User: The target is the bacterial enamine deaminase RidA: MKRSTVNPWPNPIFHDAGILVEDAKRLLFLNGQCAVSPQGESLYPGDMRAQMMGALDNLETVLEHANMSFANVVWMNTYVTDMAIFNEQVAAPMAERLADFDTRPPGVLSCVTVLARPELMIELQMIAAD

The starting nanobody, numbered sequentially like the target, is: DVQLVESGGGLVNPGGSLRLSCAASGRTYDLRRMGWFRQAPGKEREFVVAISWYTGTLDAVSLEGRFTISRDNAKNTVYLQINSLRPEDTAVYYCASGIGLIGGKAVIGGKRDYWGQGTLVTVSS

In silico complex, binder last:
């Protein structure tokens, strides 16, 4: 697979404007993940930063079961229930964790009224390729 | 930066049990998957078991039933319970954070890989 970044404008610090994928053999479409335990319990009520880390833990588990890592991610949507909390407490740590894999996936950041459970504050969805 | 400190090693009899601890300090919000490796004399370091720090998901590589990992987020600590100890379990046990597990194999060398100094477990023969 050939993966290249597409950045027509200078200085996209946290997200590439696009990722071009050529000759991919496999595509993985990941279901949206929240900070939910293996027993189905919602984790870290009131703490969007810890919820983001838990959602990433769950996404990483799915990637690894497909023999992939965050390095294979080419798309990520982010859904939050409070944009101010996200910008102040979550955006930078989330980017740092993904930057460990040299990944700045393009995608959408949106604020929503409620996620599937009222205590959940952030949901992440990815697409990966290799 | 994160610092990891193992404790609880020592000399034990065959068939006994031991609980190792790994306490994390510093930037503990940077903790990732936590786990244990061991290195027996004259052998390469090998992966033992891991747990996802935020969700508590156990990784499938701990299949032996004698090694149980757990975590206490409030204390920033992971534990390794080793039961039914055998002489071949003699090794230096290392705690690590940031372990990747692709195809059931540990992937080391991520930018945020943190390691402890190790704790010696000796099982008498």
């Amino acid at each position: 697979m050939k993966r290249s970044t597409v950045n027509p404008w200078p200085n996209p610090i946290f997200h590439d404007a696009g990722i071009l994928v050529e000759d991919a053999k496999r595509l993985l479409f990941l279901n949206g993940q929240c900070a939910v335990s293996p027993q189905g319990e919602s984790l870290y009520p009131g703490d969007m930063r810890a919820q983001m880390m838990g959602a990433l833990d769950n996404l990483e588990t799915v990637l690894e079961h497909a023999n992939m890592s965050f390095a294979n991610v080419v798309w990520m949507n982010t859904y939050v229930t409070d944009m101010a909390i996200f910008n102040e407490q979550v955006a930078a740590p989330m980017a740092e964790r993904l930057a460990d894999f040299d990944t700045r996936p393009p995608g959408v950041l949106s604020c929503v009224t409620v996620l599937a459970r009222p205590e959940l504050m952030i949901e992440l969805q990815m697409i990966a390729a290799d | 930066d994160v610092q990891l400190v193992e404790s609880g090693g020592g000399l034990v009899n065959p068939g006994g049990s031991l609980r190792l601890s790994c306490a994390a300090s510093g930037r503990t919000y940077d903790l990732r998957r936590m786990g244990w490796f061991r290195q027996a004399p004259g052998k390469e370091r090998e992966f033992v078991v891991a747990i996802s720090w935020y969700t508590g998901t156990l990784d499938a590589v701990s299949l032996e039933g004698r090694f149980t990992i757990s975590r206490d987020n409030a204390k920033n600590t992971v534990y390794l319970q080793i039961n039914s100890l055998r002489p071949e379990d003699t090794a230096v046990y290392y705690c690590a954070s940031g372990i990747g597990l692709i195809g059931g194999k540990a992937v080391i060398g991520g930018k945020r890989d943190y390691w402890g100094q190790g704790t010696l477990v000796t099982v008498s023969s």

Reply: None of these binders has been made or tested, so every structure and outcome is a prediction.

User: Does G103Y favour or disfavour binding?

Reply: It is predicted to disfavour binding strongly. G103, in CDR3, makes a backbone hydrogen bond with target N67, and with tyrosine no reliable pose emerges. The loop may need glycine's flexibility or lack of bulk.

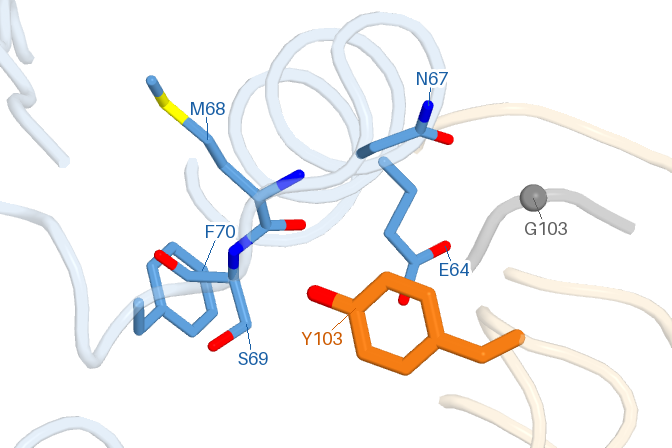
G103Y near target E64, N67 and M68, with the old side chain gray, the new one orange and target residues blue. These views use one predicted model apiece and draw its polar contacts as dashes; the text goes by what most predictions agree on, which may be fewer bonds.

User: Does Y54L retain, exceed or fall short of the starting design's binding?

Reply: It falls far short in the predictions. Y54, in CDR2, rests against target Y44, A50 and M53 and forms backbone hydrogen bonds with target Y44 and D57. Leucine leaves the placement uncertain, perhaps because it cannot cover this patch as a flat ring does.

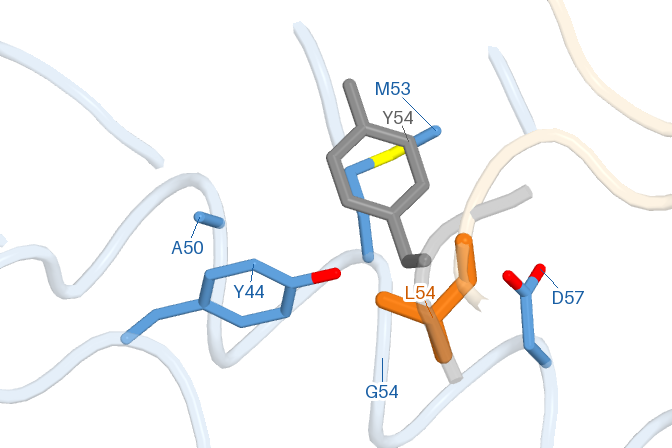
Y54L with target Y44, A50, M53 and D57.

User: Does L31A weaken or strengthen the grip?

Reply: It greatly weakens the predicted grip. L31, in CDR1, only grazes target M53, and alanine makes no lasting contact. So small a loss hardly explains the result; leucine may support the loop's shape.

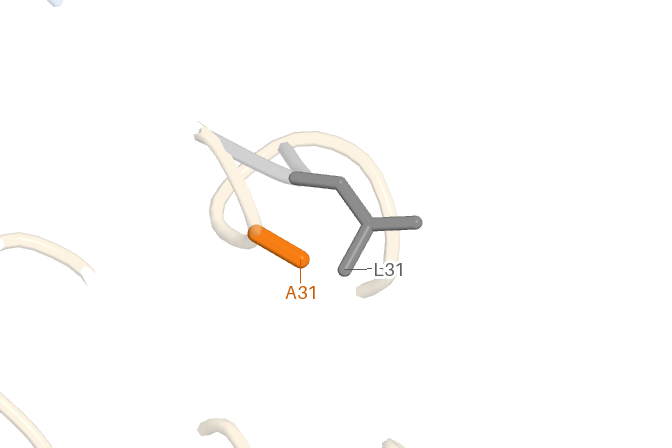
L31A, with no target residue close enough to show.

User: Is the variant with Y54N and R112S predicted to bind more strongly?

Reply: No, it appears to bind far more weakly, with no dependable pose. It gives up both the Y54 ring and CDR3's R112, which forms salt bridges with target E96 and D100. Either loss could be responsible.

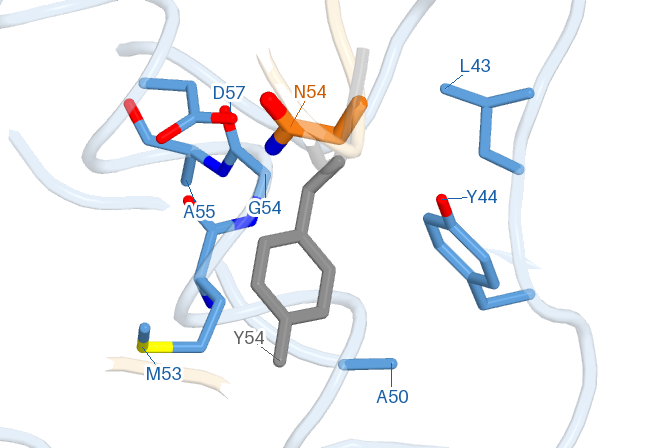
Y54N with target Y44, A50, M53 and D57.

User: Does Y54I help or hinder binding?

Reply: It is expected to hinder it severely. As with leucine, no clear pose replaces the tyrosine's fit against target Y44, A50 and M53, suggesting that hydrophobicity alone is not enough.

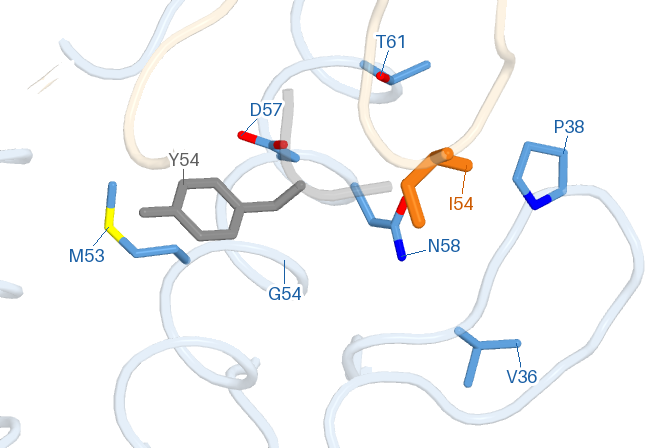
Y54I with target M53, G54 and D57.

User: How does L101V compare with the starting design?

Reply: Its predicted binding falls far short. L101, in CDR3, has a backbone hydrogen bond with target E64, while the valine variant cannot be placed with confidence. Branching next to the backbone may disturb the loop.

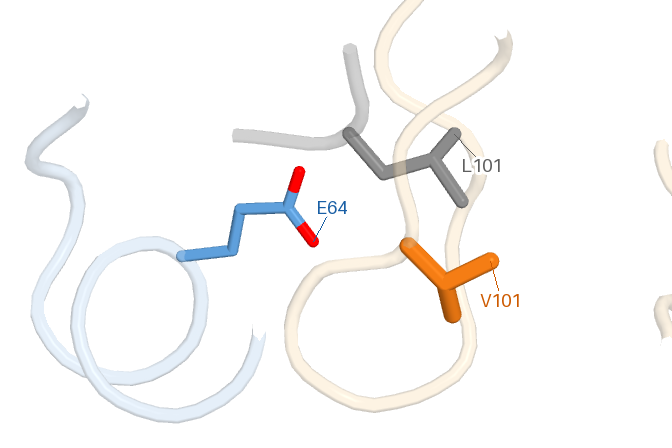
L101V beside target E64.

User: Do T55L and G103N together loosen or tighten the grip?

Reply: They loosen the modelled grip sharply. T55, in CDR2, sits against target L43 and G54, and binder G103 bonds with target N67; the variant has no reliable pose. Both replacements are larger, so crowding is plausible at either site.

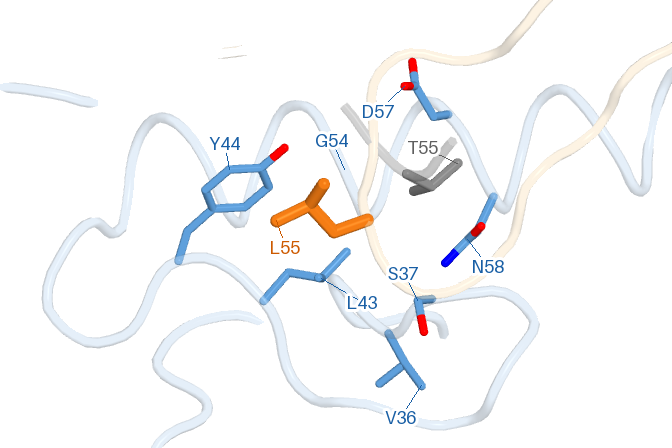
T55L with target L43, G54 and D57.

User: Is Y29F predicted to bind more strongly?

Reply: No, it appears comparable. Y29, in CDR1, lies against target R49, whereas phenylalanine holds no consistent contact. Binder D30 gains a salt bridge to target R49, and binder L31 settles against target M53 and E96. Meanwhile, binder R32 leaves target R97, losing both packing and a charge repulsion, and binder S52 leaves target D57. These shifts may cancel out. The starting sequence remains the working design.

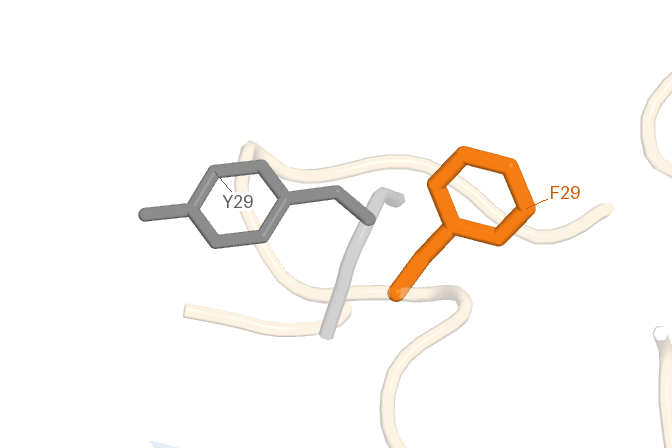
Y29F, with no target residue close enough to show.

User: Do T55S and R112K together favour or disfavour binding?

Reply: They are predicted to favour it, and both enter the working design. Binder S55 trades threonine's contacts with target L43 and G54 for packing and a backbone hydrogen bond with target D57. Binder K112 keeps the salt bridge to target E96 and still touches target D100, though that second bridge is gone. The smaller serine may fit better beside the target helix, but neither substitution can be credited alone.

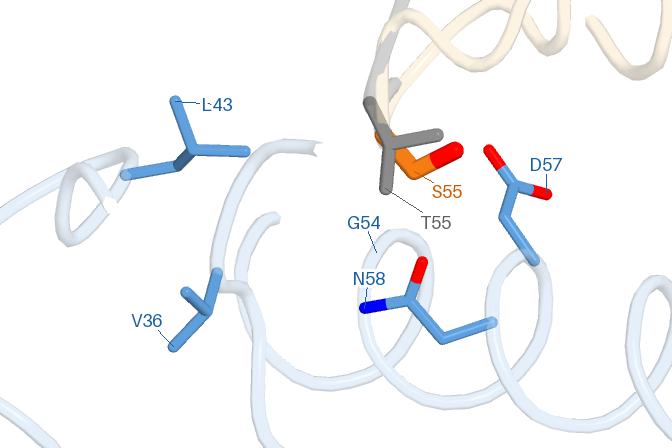
T55S with target L43, G54 and D57.

User: Does the variant with Y29N and G56A match, exceed or fall short of the working design?

Reply: Its computed binding falls far short, and its pose is uncertain. Binder Y29 rests on target R49 and P93 in the working design, while G56, in CDR2, just brushes target P38. Losing the ring or stiffening CDR2 could each matter.

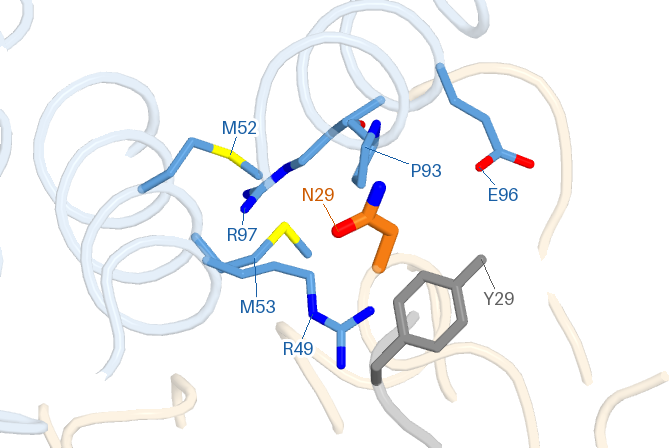
Y29N with target R49, P93 and E96.

User: Does R33K weaken or strengthen the grip?

Reply: It strengthens the predicted grip and joins the working design. R33, in CDR1, forms salt bridges with target E60 and E64, while lysine keeps only the one to E64. The positive charge still suits this acidic patch, but the contacts do not explain the gain.

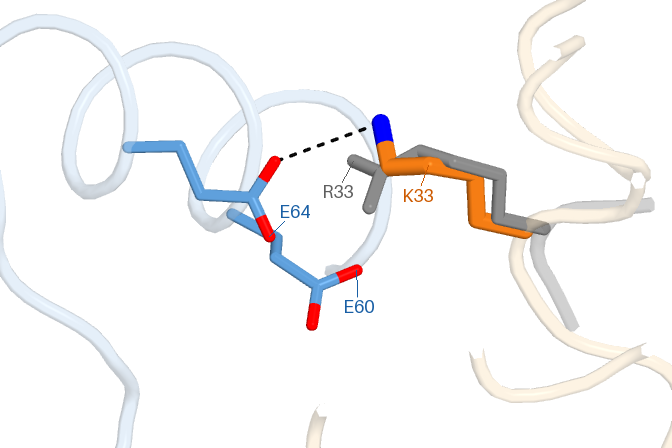
R33K with target E60 and E64.

User: Is G109N predicted to improve binding?

Reply: No, it appears to bind much more weakly. G109, in CDR3, lightly touches target F101. Asparagine makes no stable contact, and binder Y29 also loses its hold on target R49. Glycine may permit a loop shape that positions the rest of the binder.

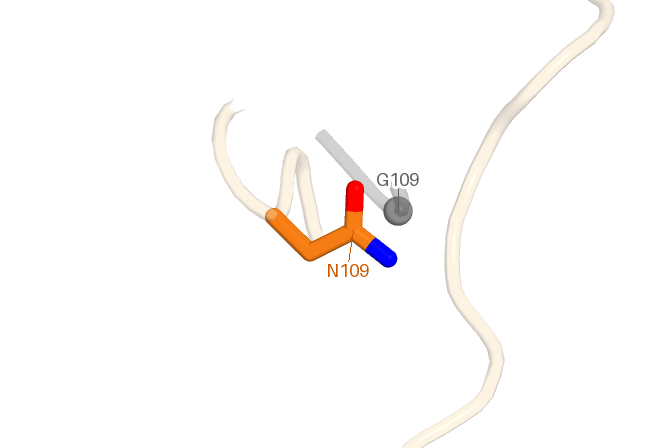
G109N, with no target residue close enough to show.

User: Do I99N and I102Q together help or hinder binding?

Reply: They are predicted to hinder it. In CDR3, I99 has no regular target contact, whereas N99 hydrogen-bonds to target D100 and lies against target F101. Binder position 102 moves from target N67 to E64, and binder K112 gains a salt bridge to target D100. However, binder L101 and G103 lose their backbone hydrogen bonds with target E64 and N67, and binder Y54 slips off target A50. Those losses seem to outweigh the gains.

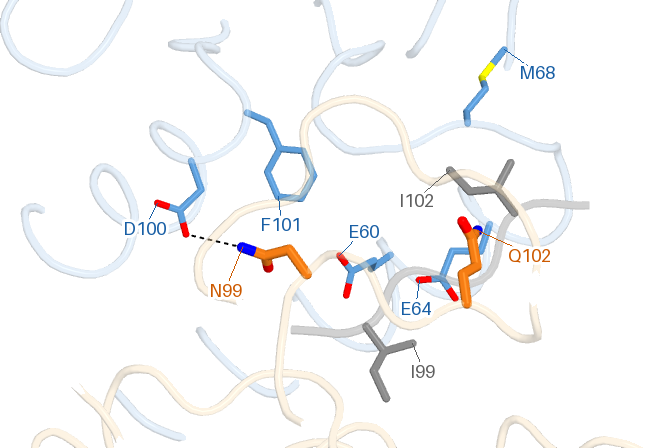
I99N and I102Q with target E64, D100 and F101.

User: How does the variant with R27T and Y29I compare with the working design?

Reply: It falls far short in predicted binding, with no trustworthy pose. CDR1 gives up both R27, which forms a salt bridge with target E96, and the Y29 ring against target R49. Their effects cannot be separated.

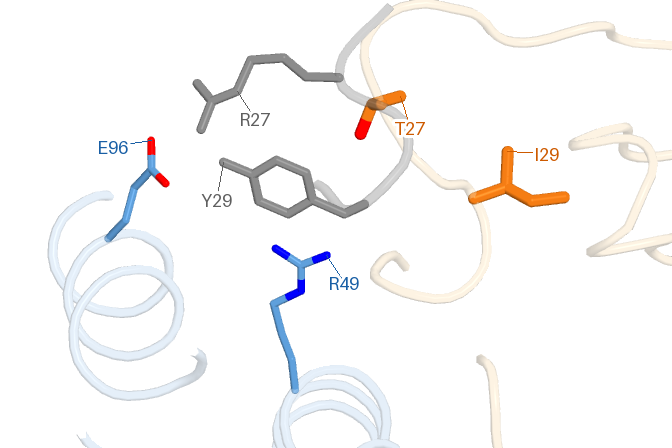
R27T and Y29I with target R49 and E96.

User: Does L101N loosen or tighten the grip?

Reply: It loosens the modelled grip. Leucine's backbone hydrogen bond with target E64 gives way to a glancing contact, and binder D59 comes near that same negative glutamate. Since valine also fares poorly, leucine's shape may help position the loop.

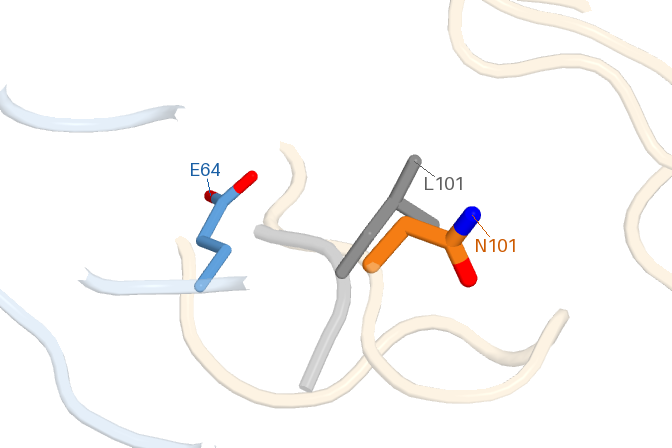
L101N beside target E64.

User: Which design is best overall, and what does this target want?

Reply: The best predicted binder carries R33K, T55S and R112K: DVQLVESGGGLVNPGGSLRLSCAASGRTYDLRKMGWFRQAPGKEREFVVAISWYSGTLDAVSLEGRFTISRDNAKNTVYLQINSLRPEDTAVYYCASGIGLIGGKAVIGGKKDYWGQGTLVTVSS

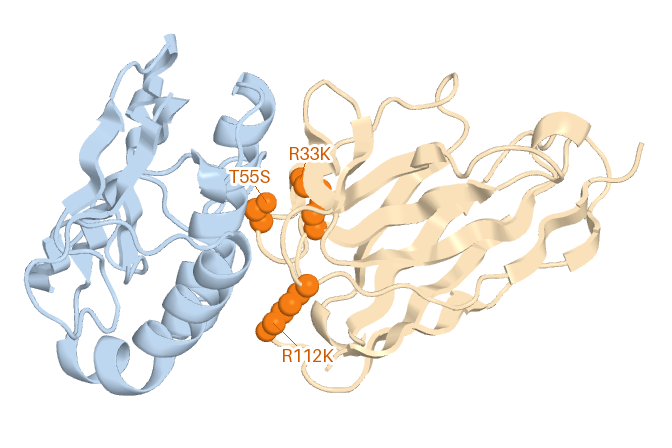
The final complex, target pale blue and binder pale orange, with side chains that differ from the start as orange spheres.

The predictions favour positive side chains facing the target's acidic residues: binder K33 at target E64, R27 and K112 at target E96, R32 at target D100, and K111 at target D102. Lysine serves well at 33 and 112, even with fewer salt bridges than arginine.

They also favour tyrosine at binder 54, against target Y44, A50 and M53, with a small polar residue at 55 beside target D57. Binder 29 tolerates either tyrosine or phenylalanine. In CDR3, they favour L101, I102 and G103, which hold the loop against target E64 and N67.

They argue against aliphatic replacements for binder Y54, replacing binder G103 or G109, and shortening binder L31 or L101. Even residues that scarcely touch the target can matter, and new polar contacts may not repay the loss of existing backbone hydrogen bonds.